Scientist: A lysine on one strand of the target faces a pair of aspartates on our nanobody. The target is a secretion system C-terminal sorting domain-containing protein from Flavobacteriaceae, possibly just one domain of it.

Target sequence: MGLDNIYFSVSTLNTEIYNVKKNSILLSPNPSSDFIKISNLTKKEDYKIYNIIGAEIKKGPISNNQKLDISKLSKGIYVIKFENGNALKFIKK

Starting nanobody: QVQLVESGGGLVQAGGSLRLSCAASGRISSDDDSGWFRQAPGKEREFVAVVDWEYGFDDYAHSVKGRFTISRDNAKNTVYLQMNSLKPEDTAVYYCAVIGFSGIRFINYYWGQGTQVTVSS

Backbone model:
């Protein structure tokens, strides 16, 4: 498949080819009304949730597969960011 | 790289309507959103409306709800802002934005040049 194909050999000069994270962090469901669940976290992390304009609206600890209650968030587009720098967009419906 | 071209601004009487267009060229990820912001003289740039390209979810600043409608034409890579019941307080430069949510870069904005909207009383 197109961009997922990493047949770049000698011409890549230490590109990100070998910087492959096994099991990307996943968020489900999306869109969601009541909760989001974060999968493939390797350890407990602190998260922060930001709205579309970048204002922090919620933070706390989260463990792998823990359901995070979002029922009280206003409808909108949000980003959850983790300590390791990963970020995921979600939609509260 | 994304290039954004706004159009449709101008002078209109209070109570009138305008439709802004924003044509995008270049790559837009399905994870990116498109939106409109505005900046009045002496004020900070403020959020107006956003639409998600993947799900079509839209949202609005409280001050424009019920009066403005954001929409998109995926085939033309174009986003519209229909502005009805315009008020003098809506006078501003309106900026189209593509909003990216890539990995380490938390939230990234790609801006157009802006188009002036002036609402006379």
């Amino acid at each position: 498949m197109g961009l997922d194909n990493i047949y770049f050999s000698v011409s890549t000069l230490n590109t990100e080819i070998y910087n492959v994270k096994k099991n990307s962090i996943l968020l489900s469901p999306n869109p969601s009304s009541d909760f989001i669940k974060i999968s493939n976290l390797t350890k407990k992390e602190d998260y922060k949730i930001y709205n579309i304009i970048g204002a922090e609206i919620k933070k706390g600890p989260i463990s792998n597969n823990q359901k995070l209650d979002i029922s009280k968030l206003s409808k909108g587009i949000y980003v959850i960011k983790f300590e390791n720098g990963n970020a995921l967009k979600f939609i509260k419906k | 790289q994304v290039q954004l071209v706004e159009s449709g601004g101008g002078l209109v009487q209070a109570g009138g309507s305008l439709r802004l267009s924003c044509a995008a060229s270049g790559r837009i990820s399905s994870d990116d959103d498109s939106g409109w912001f505005r900046q009045a003289p002496g004020k900070e740039r403020e959020f107006v409306a956003v639409v998600d390209w993947e799900y079509g979810f839209d949202d609005y600043a409280h001050s424009v709800k019920g009066r403005f409608t954001i929409s998109r034409d995926n085939a033309k890579n174009t986003v519209y802002l229909q502005m009805n019941s315009l008020k003098p307080e809506d006078t501003a430069v309106y900026y189209c934005a593509v909003i990216g949510f890539s990995g380490i870069r938390f939230i990234n904005y790609y801006w157009g040049q802006g188009t002036q909207v002036t609402v006379s009383s």

How do they meet?

Colleague: Every structure and outcome here comes from computation, not experiment. Numbering runs sequentially along each chain, without an antibody scheme. That lysine is target Lys89, salt-bridged to binder Asp33 and Asp52. Binder Phe57 lies across target Lys75, Gly76, Ile77 and Ile91, while the CDR3 loop covers target Ile52 and Val79. Each round mutates the reference, our best nanobody so far.

Scientist: What does Phe106→Ser/Ile107→Lys do in CDR3?

Colleague: It ranks lower than the start, which remains the reference. Both original side chains rest against target Val79, with Phe106 also reaching target Tyr50. The variant cannot be placed reliably, so I can only infer that these polar replacements together suit that greasy surface poorly.

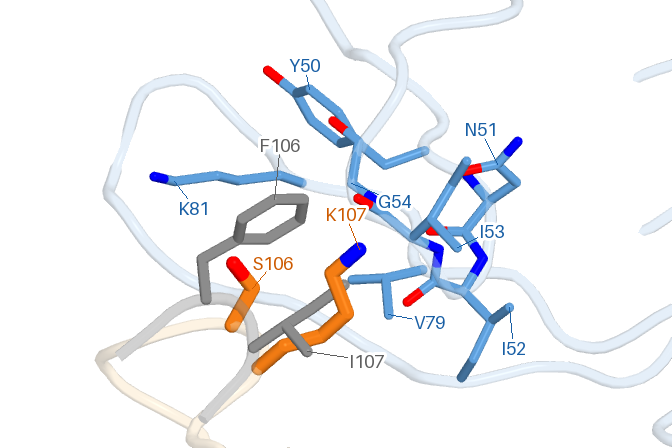
Phe106→Ser/Ile107→Lys laid onto the earlier pose near target Tyr50, Ile52 and Val79, with old side chains gray, new ones orange and target residues blue. These views use one predicted model apiece and draw its polar contacts as dashes; the text goes by what most predictions agree on, which may be fewer bonds.

Scientist: And Asp31→Asn/Tyr55→Thr/Gly103→Arg/Phe106→Gly, across all three CDRs?

Colleague: That ranks higher and becomes the reference. Where glycine only grazed target Ala87, Arg103 makes a backbone-to-backbone hydrogen bond with it and also bonds to the backbone of target Ile25. Binder Asn31 keeps the backbone bond to target Lys89. The pose shifts, binder positions 55 and 106 lose their packing, and Phe101 leaves target Ile52. The new bonds may outweigh those losses, though no mutation is isolated.

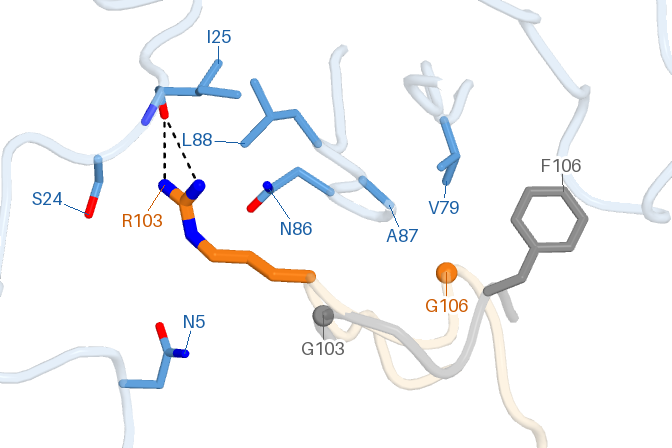
Gly103→Arg/Phe106→Gly beside target Ile25, Val79 and Ala87.

Scientist: How does Asn31→His/Phe101→Gln fare?

Colleague: It comes out far behind in the prediction, with no dependable pose. In the reference, binder Asn31 in CDR1 bonds to target Lys89, and Phe101 in CDR3 sits against target Val79 and Lys89. Glutamine probably replaces that ring poorly, but the histidine could contribute.

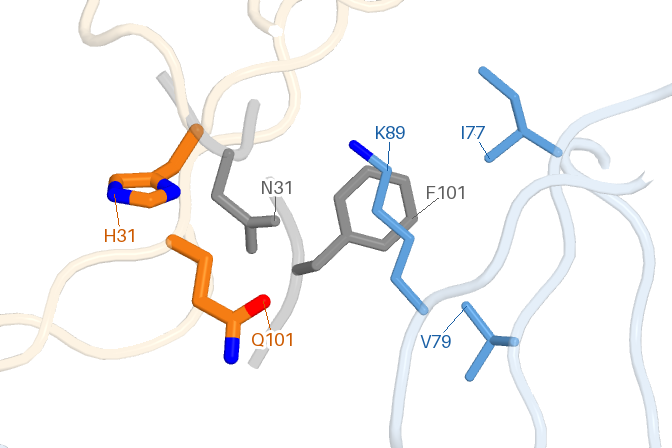
Asn31→His/Phe101→Gln laid onto the earlier pose, with target Ile77, Val79 and Lys89.

Scientist: What about Asp52→Phe/Asp59→Gln/Phe101→Leu?

Colleague: This ranks far worse, and its placement is uncertain. In CDR2, Asp52 supplies a salt bridge to target Lys89, whereas Asp59 only brushes target Lys75 and Gly76. Losing that bridge or the binder's ring at 101 could each be costly.

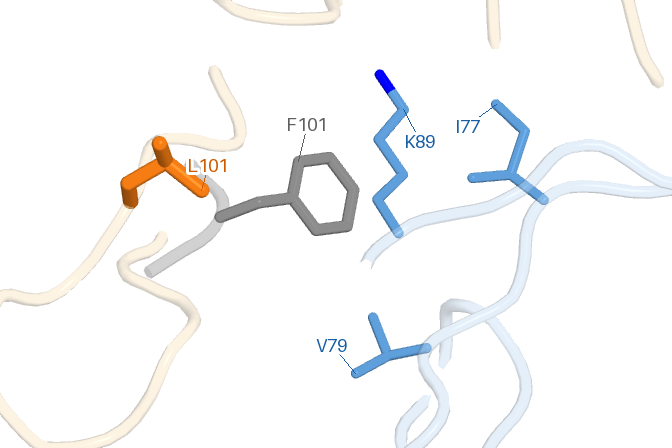
Phe101→Leu laid onto the earlier pose, near target Ile77, Val79 and Lys89.

Scientist: Suppose the leucine comes in Asp59→Arg/Phe101→Leu/Ser102→Arg?

Colleague: It ranks much lower too, again without a trustworthy pose. Binder Asp59 and Ser102 make only glancing contact, the latter with target Ala87. Suspicion falls on the lost ring, although adding arginines against a lysine-rich site might also hurt.

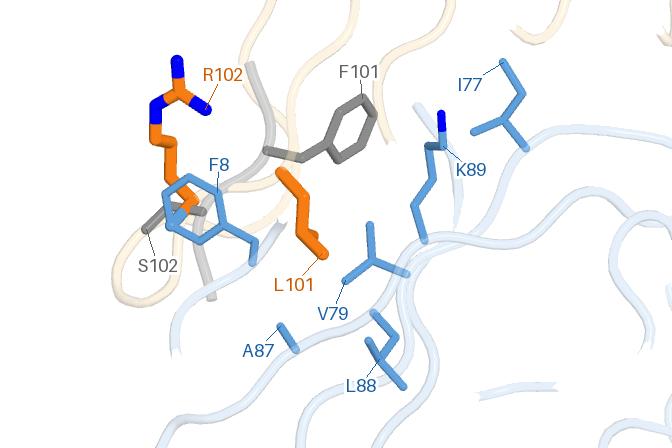
Phe101→Leu/Ser102→Arg with target Val79, Ala87 and Lys89.

Scientist: Where does Asn31→Gly/Asp32→Glu/Tyr109→Phe land?

Colleague: The modelled interface deteriorates. The pose moves, binder position 31 loses its backbone bond to target Lys89, and position 32 loses its faint contact there. In CDR3, Phe109 leans on target Ile52 but lacks tyrosine's hydrogen bond to that residue's backbone. The added packing seems not to repay the lost bonds.

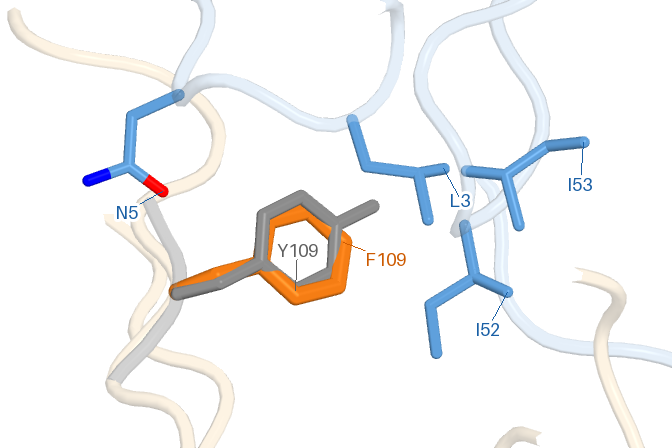
Tyr109→Phe near target Ile52 and Ile53, with the old binder laid onto the new pose.

Scientist: What comes of Asp32→Asn/Phe57→Ala/Gly106→Thr/Ile107→Lys?

Colleague: It is computed to be strongly unfavorable, and no convincing pose emerges. Alanine removes the CDR2 ring spanning target Lys75 to Ile77 and Ile91. Lysine puts a charge where binder Ile107 meets target Ile52 and Val79. Either loss of nonpolar packing could matter more than the mutations at lightly engaged 32 and 106.

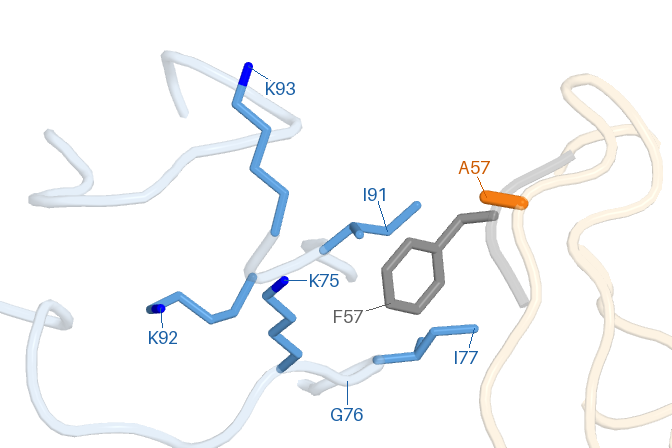
Phe57→Ala laid onto the earlier pose, with target Lys75, Gly76, Ile77 and Ile91.

Scientist: And Asp59→Leu/Ser102→Leu/Arg103→Lys/Gly106→Ala?

Colleague: That round ranks worse. In a shifted pose, binder Leu59 settles against target Lys75 and Gly76, but Leu102 and Ala106 find no lasting contact. Lys103 keeps the positive charge yet loses the bonds to target Ile25 and Ala87, suggesting that arginine's hydrogen-bonding geometry offers more than charge alone.

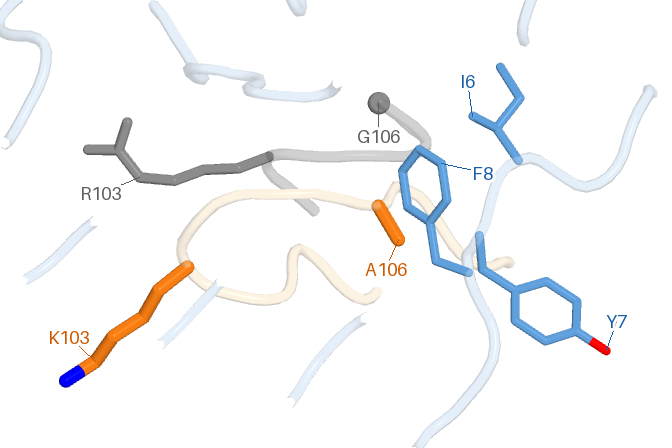
Arg103→Lys/Gly106→Ala near target Ile6, Tyr7 and Phe8, with the old binder laid onto the new pose.

Scientist: What does Ile107→Met do alone?

Colleague: The modelled interface improves, and methionine is carried forward. This CDR3 position keeps its contacts with target Ile52 and Val79 and now reaches target Tyr50. A longer, flexible side chain that stays nonpolar plausibly fits this patch better than branched isoleucine.

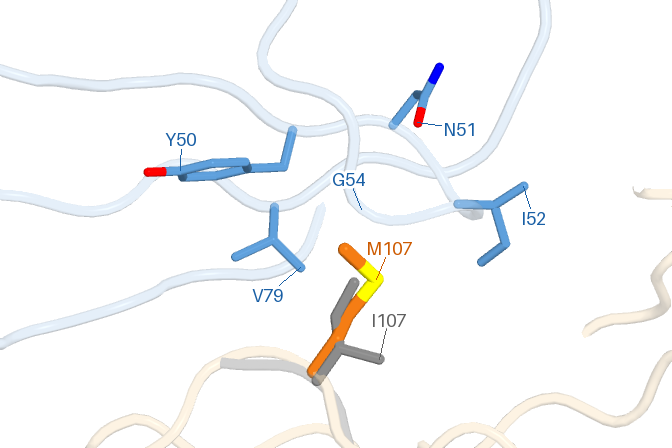
Ile107→Met with target Tyr50, Ile52 and Val79.

Scientist: How about Arg103→Leu/Ile104→Phe in the same loop?

Colleague: It comes out behind in the prediction. Binder Phe104 gains packing against target Ile6, where isoleucine merely skimmed target Gly85. But Leu103 gives up the bonds to target Ile25 and Ala87. Exposed backbone calls for hydrogen-bond partners, so extra hydrophobic bulk is probably a poor exchange.

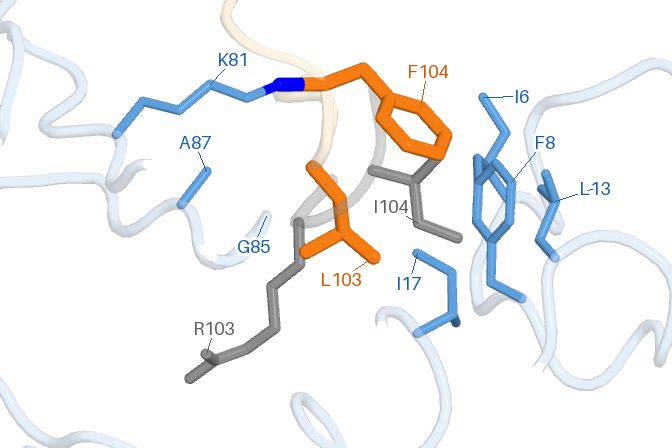
Arg103→Leu/Ile104→Phe near target Ile6, Gly85 and Ala87, with the old binder laid onto the new pose.

Scientist: What happens with Asp32→Thr/Asp52→Gly/Ile99→Met?

Colleague: It ranks far lower. Target Lys89 loses its salt bridge with binder Asp52 and, as the pose shifts, its bond with binder Asn31. Binder Thr32 makes no stable contact, and Met99 stays on target Ile52 while Met107 leaves it. Fresh packing by binder Phe37 and Phe101 apparently cannot make up for the disruption around the lysine.

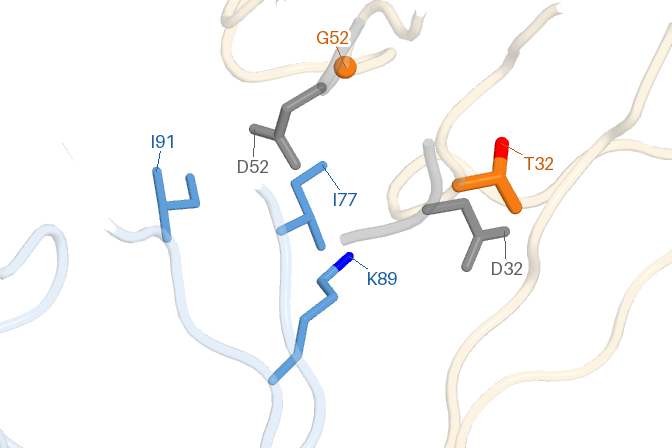
Asp32→Thr/Asp52→Gly with target Ile77, Lys89 and Ile91.

Scientist: And Ser34→Met/Phe101→Tyr/Ile104→Thr?

Colleague: This set ranks better and is the new reference. Tyr101 preserves the ring's packing against target Val79 and Lys89. Thr104 still just grazes target Gly85, and position 34 in CDR1 remains out of steady contact. Elsewhere, binder Asp59 now rests on target Gly76, but the contacts don't clearly explain the gain.

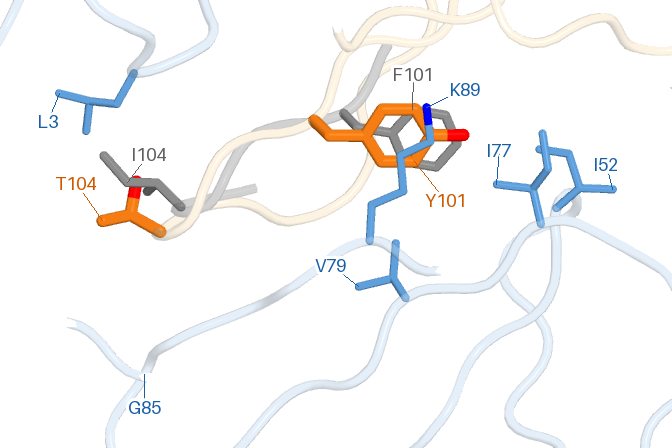
Phe101→Tyr/Ile104→Thr with target Val79, Gly85 and Lys89.

Scientist: What is the verdict on Asp33→Ala/Arg105→Ile?

Colleague: It is computed to be favorable, so both mutations stay. In CDR1, Ala33 surrenders a salt bridge to target Lys89 and only brushes target Ile77. In CDR3, Ile105 gains a backbone hydrogen bond to target Lys81, which arginine scarcely touched. The pose adjusts, bringing binder Tyr101 onto target Ile77 and binder Arg103 onto target Leu88. Removing a positive charge near Lys81 may help, though neither mutation can claim the credit alone.

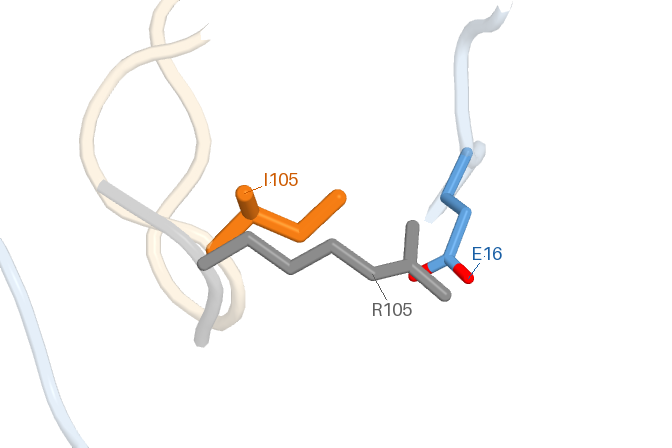
Arg105→Ile with target Glu16, the old binder laid onto the new pose.

Scientist: How does Phe57→Leu/Tyr110→Gln compare?

Colleague: It falls far behind in the prediction. Binder Leu57 retains the contacts with target Lys75, Ile91 and Lys93 but loses Gly76 and Ile77. Binder position 110, in CDR3, has no persistent contact either way, so the missing flat ring is the likelier cause.

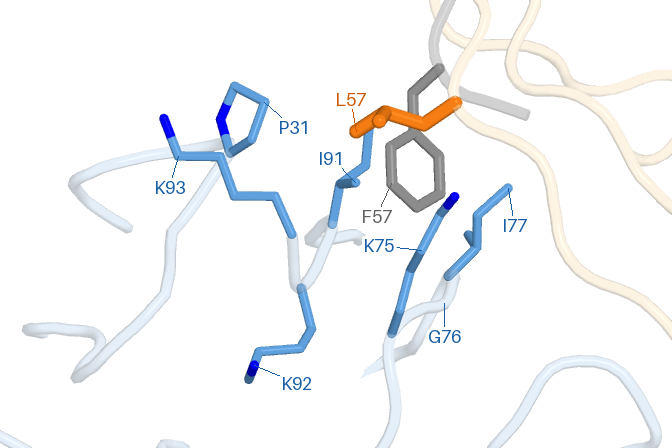
Phe57→Leu with target Lys75, Gly76, Ile77, Ile91 and Lys93.

Scientist: What about a larger ring, in Ser29→Ile/Phe57→Trp?

Colleague: The modelled interface deteriorates sharply. Trp57 covers target Lys75 to Ile77 but loses target Ile91 and Lys93. As the pose moves, binder Asp58 loses its backbone bond to target Lys75, and Arg103 leaves target Leu88. Position 29 in CDR1 stays unengaged, so I suspect the bulkier ring fits poorly.

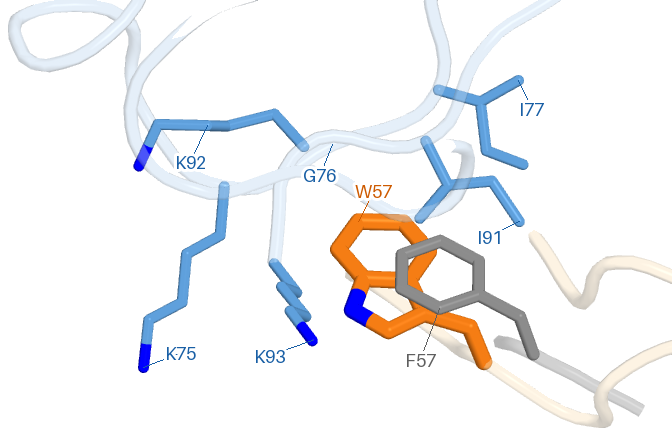
Phe57→Trp with target Lys75, Ile77, Ile91 and Lys93.

Scientist: And Phe57→Tyr/Tyr101→Trp/Tyr110→Ile?

Colleague: That ranks much worse. Tyr57 gains a hydrogen bond to the backbone of target Lys92 but leaves target Lys75 and Ile77. Trp101 slides from target Ile77 and Val79 toward Ala87 and Leu88, while binder Ile110 stays unengaged. Despite some new contacts elsewhere, the shifted pose breaks the backbone bonds from binder Asp58 to target Lys75 and binder Arg103 to target Ala87. Either enlarged side chain may displace the binder.

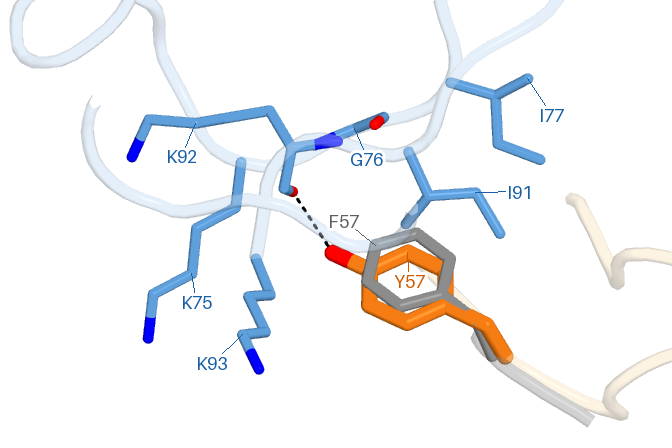
Phe57→Tyr with target Gly76, Ile91, Lys92 and Lys93.

Scientist: What follows from Tyr101→Glu/Thr104→Pro/Gly106→Leu in CDR3?

Colleague: It is computed to be highly unfavorable. Glu101 abandons the ring's packing and forms no salt bridge with target Lys89. Pro104 loses a light contact with target Gly85, and Leu106 only skims target Lys81. The pose changes, loosening the hold of binder Phe57 and Asp58 on target Lys75. Charge probably suits the nonpolar surface under 101 poorly, and the other mutations may constrain the loop.

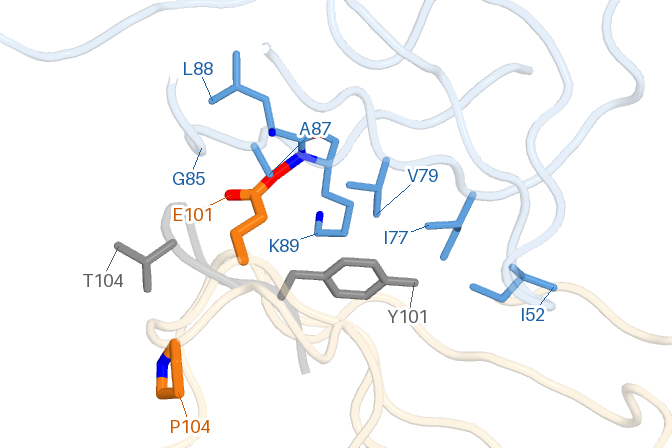
Tyr101→Glu/Thr104→Pro with target Val79, Gly85 and Lys89.

Scientist: What does Asp52→Phe do by itself?

Colleague: It ranks far lower, with no reliable placement. Binder Asp52 pairs with target Lys89 and rests against target Ile91. This mutation isolates the position, and since the glycine-containing variant also fares badly, lost charge pairing is a more consistent explanation than bulk alone.

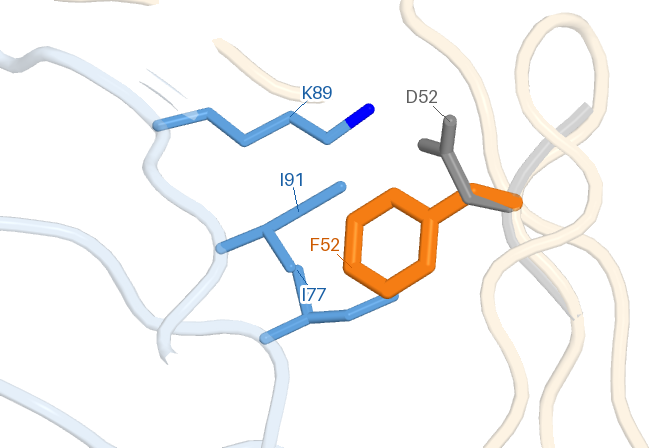
Asp52→Phe laid onto the earlier pose, with target Ile77, Lys89 and Ile91.

Scientist: Which design is best overall?

Colleague: The one carrying Asp31→Asn/Asp33→Ala/Ser34→Met/Tyr55→Thr/Phe101→Tyr/Gly103→Arg/Ile104→Thr/Arg105→Ile/Phe106→Gly/Ile107→Met. It ranks far higher than the start, with a confidently predicted interface.

Final nanobody: QVQLVESGGGLVQAGGSLRLSCAASGRISSNDAMGWFRQAPGKEREFVAVVDWETGFDDYAHSVKGRFTISRDNAKNTVYLQMNSLKPEDTAVYYCAVIGYSRTIGMNYYWGQGTQVTVSS

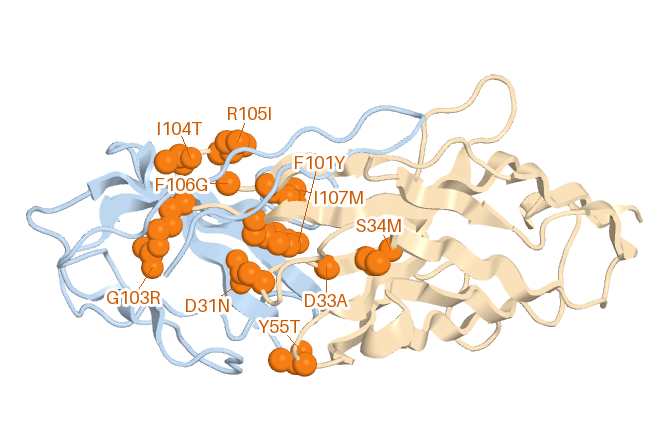
The whole final complex, with the target pale blue, the binder pale orange and side chains that differ from the start as orange spheres.

Scientist: So what does this target want from a binder?

Colleague: The predictions favor aspartate at binder position 52, facing target Lys89, while the one at 33 appears dispensable. They favor phenylalanine at 57, spanning target Gly76, Ile77 and Ile91, and tyrosine or phenylalanine at 101 over target Val79. Methionine suits 107, though in the final model it packs only against target Ile52, which framework Phe47 also covers.

Around that core, they favor Arg103 and Tyr109 hydrogen-bonding to the target's backbone, with backbone bonds from binder positions 31, 58 and 105 to target Lys89, Lys75 and Lys81 respectively. They argue against removing the charge at 52 and, on the weaker evidence of combined mutations, against resizing the side chain at 57, putting tryptophan or a nonaromatic residue at 101, replacing Arg103, or placing lysine at 107.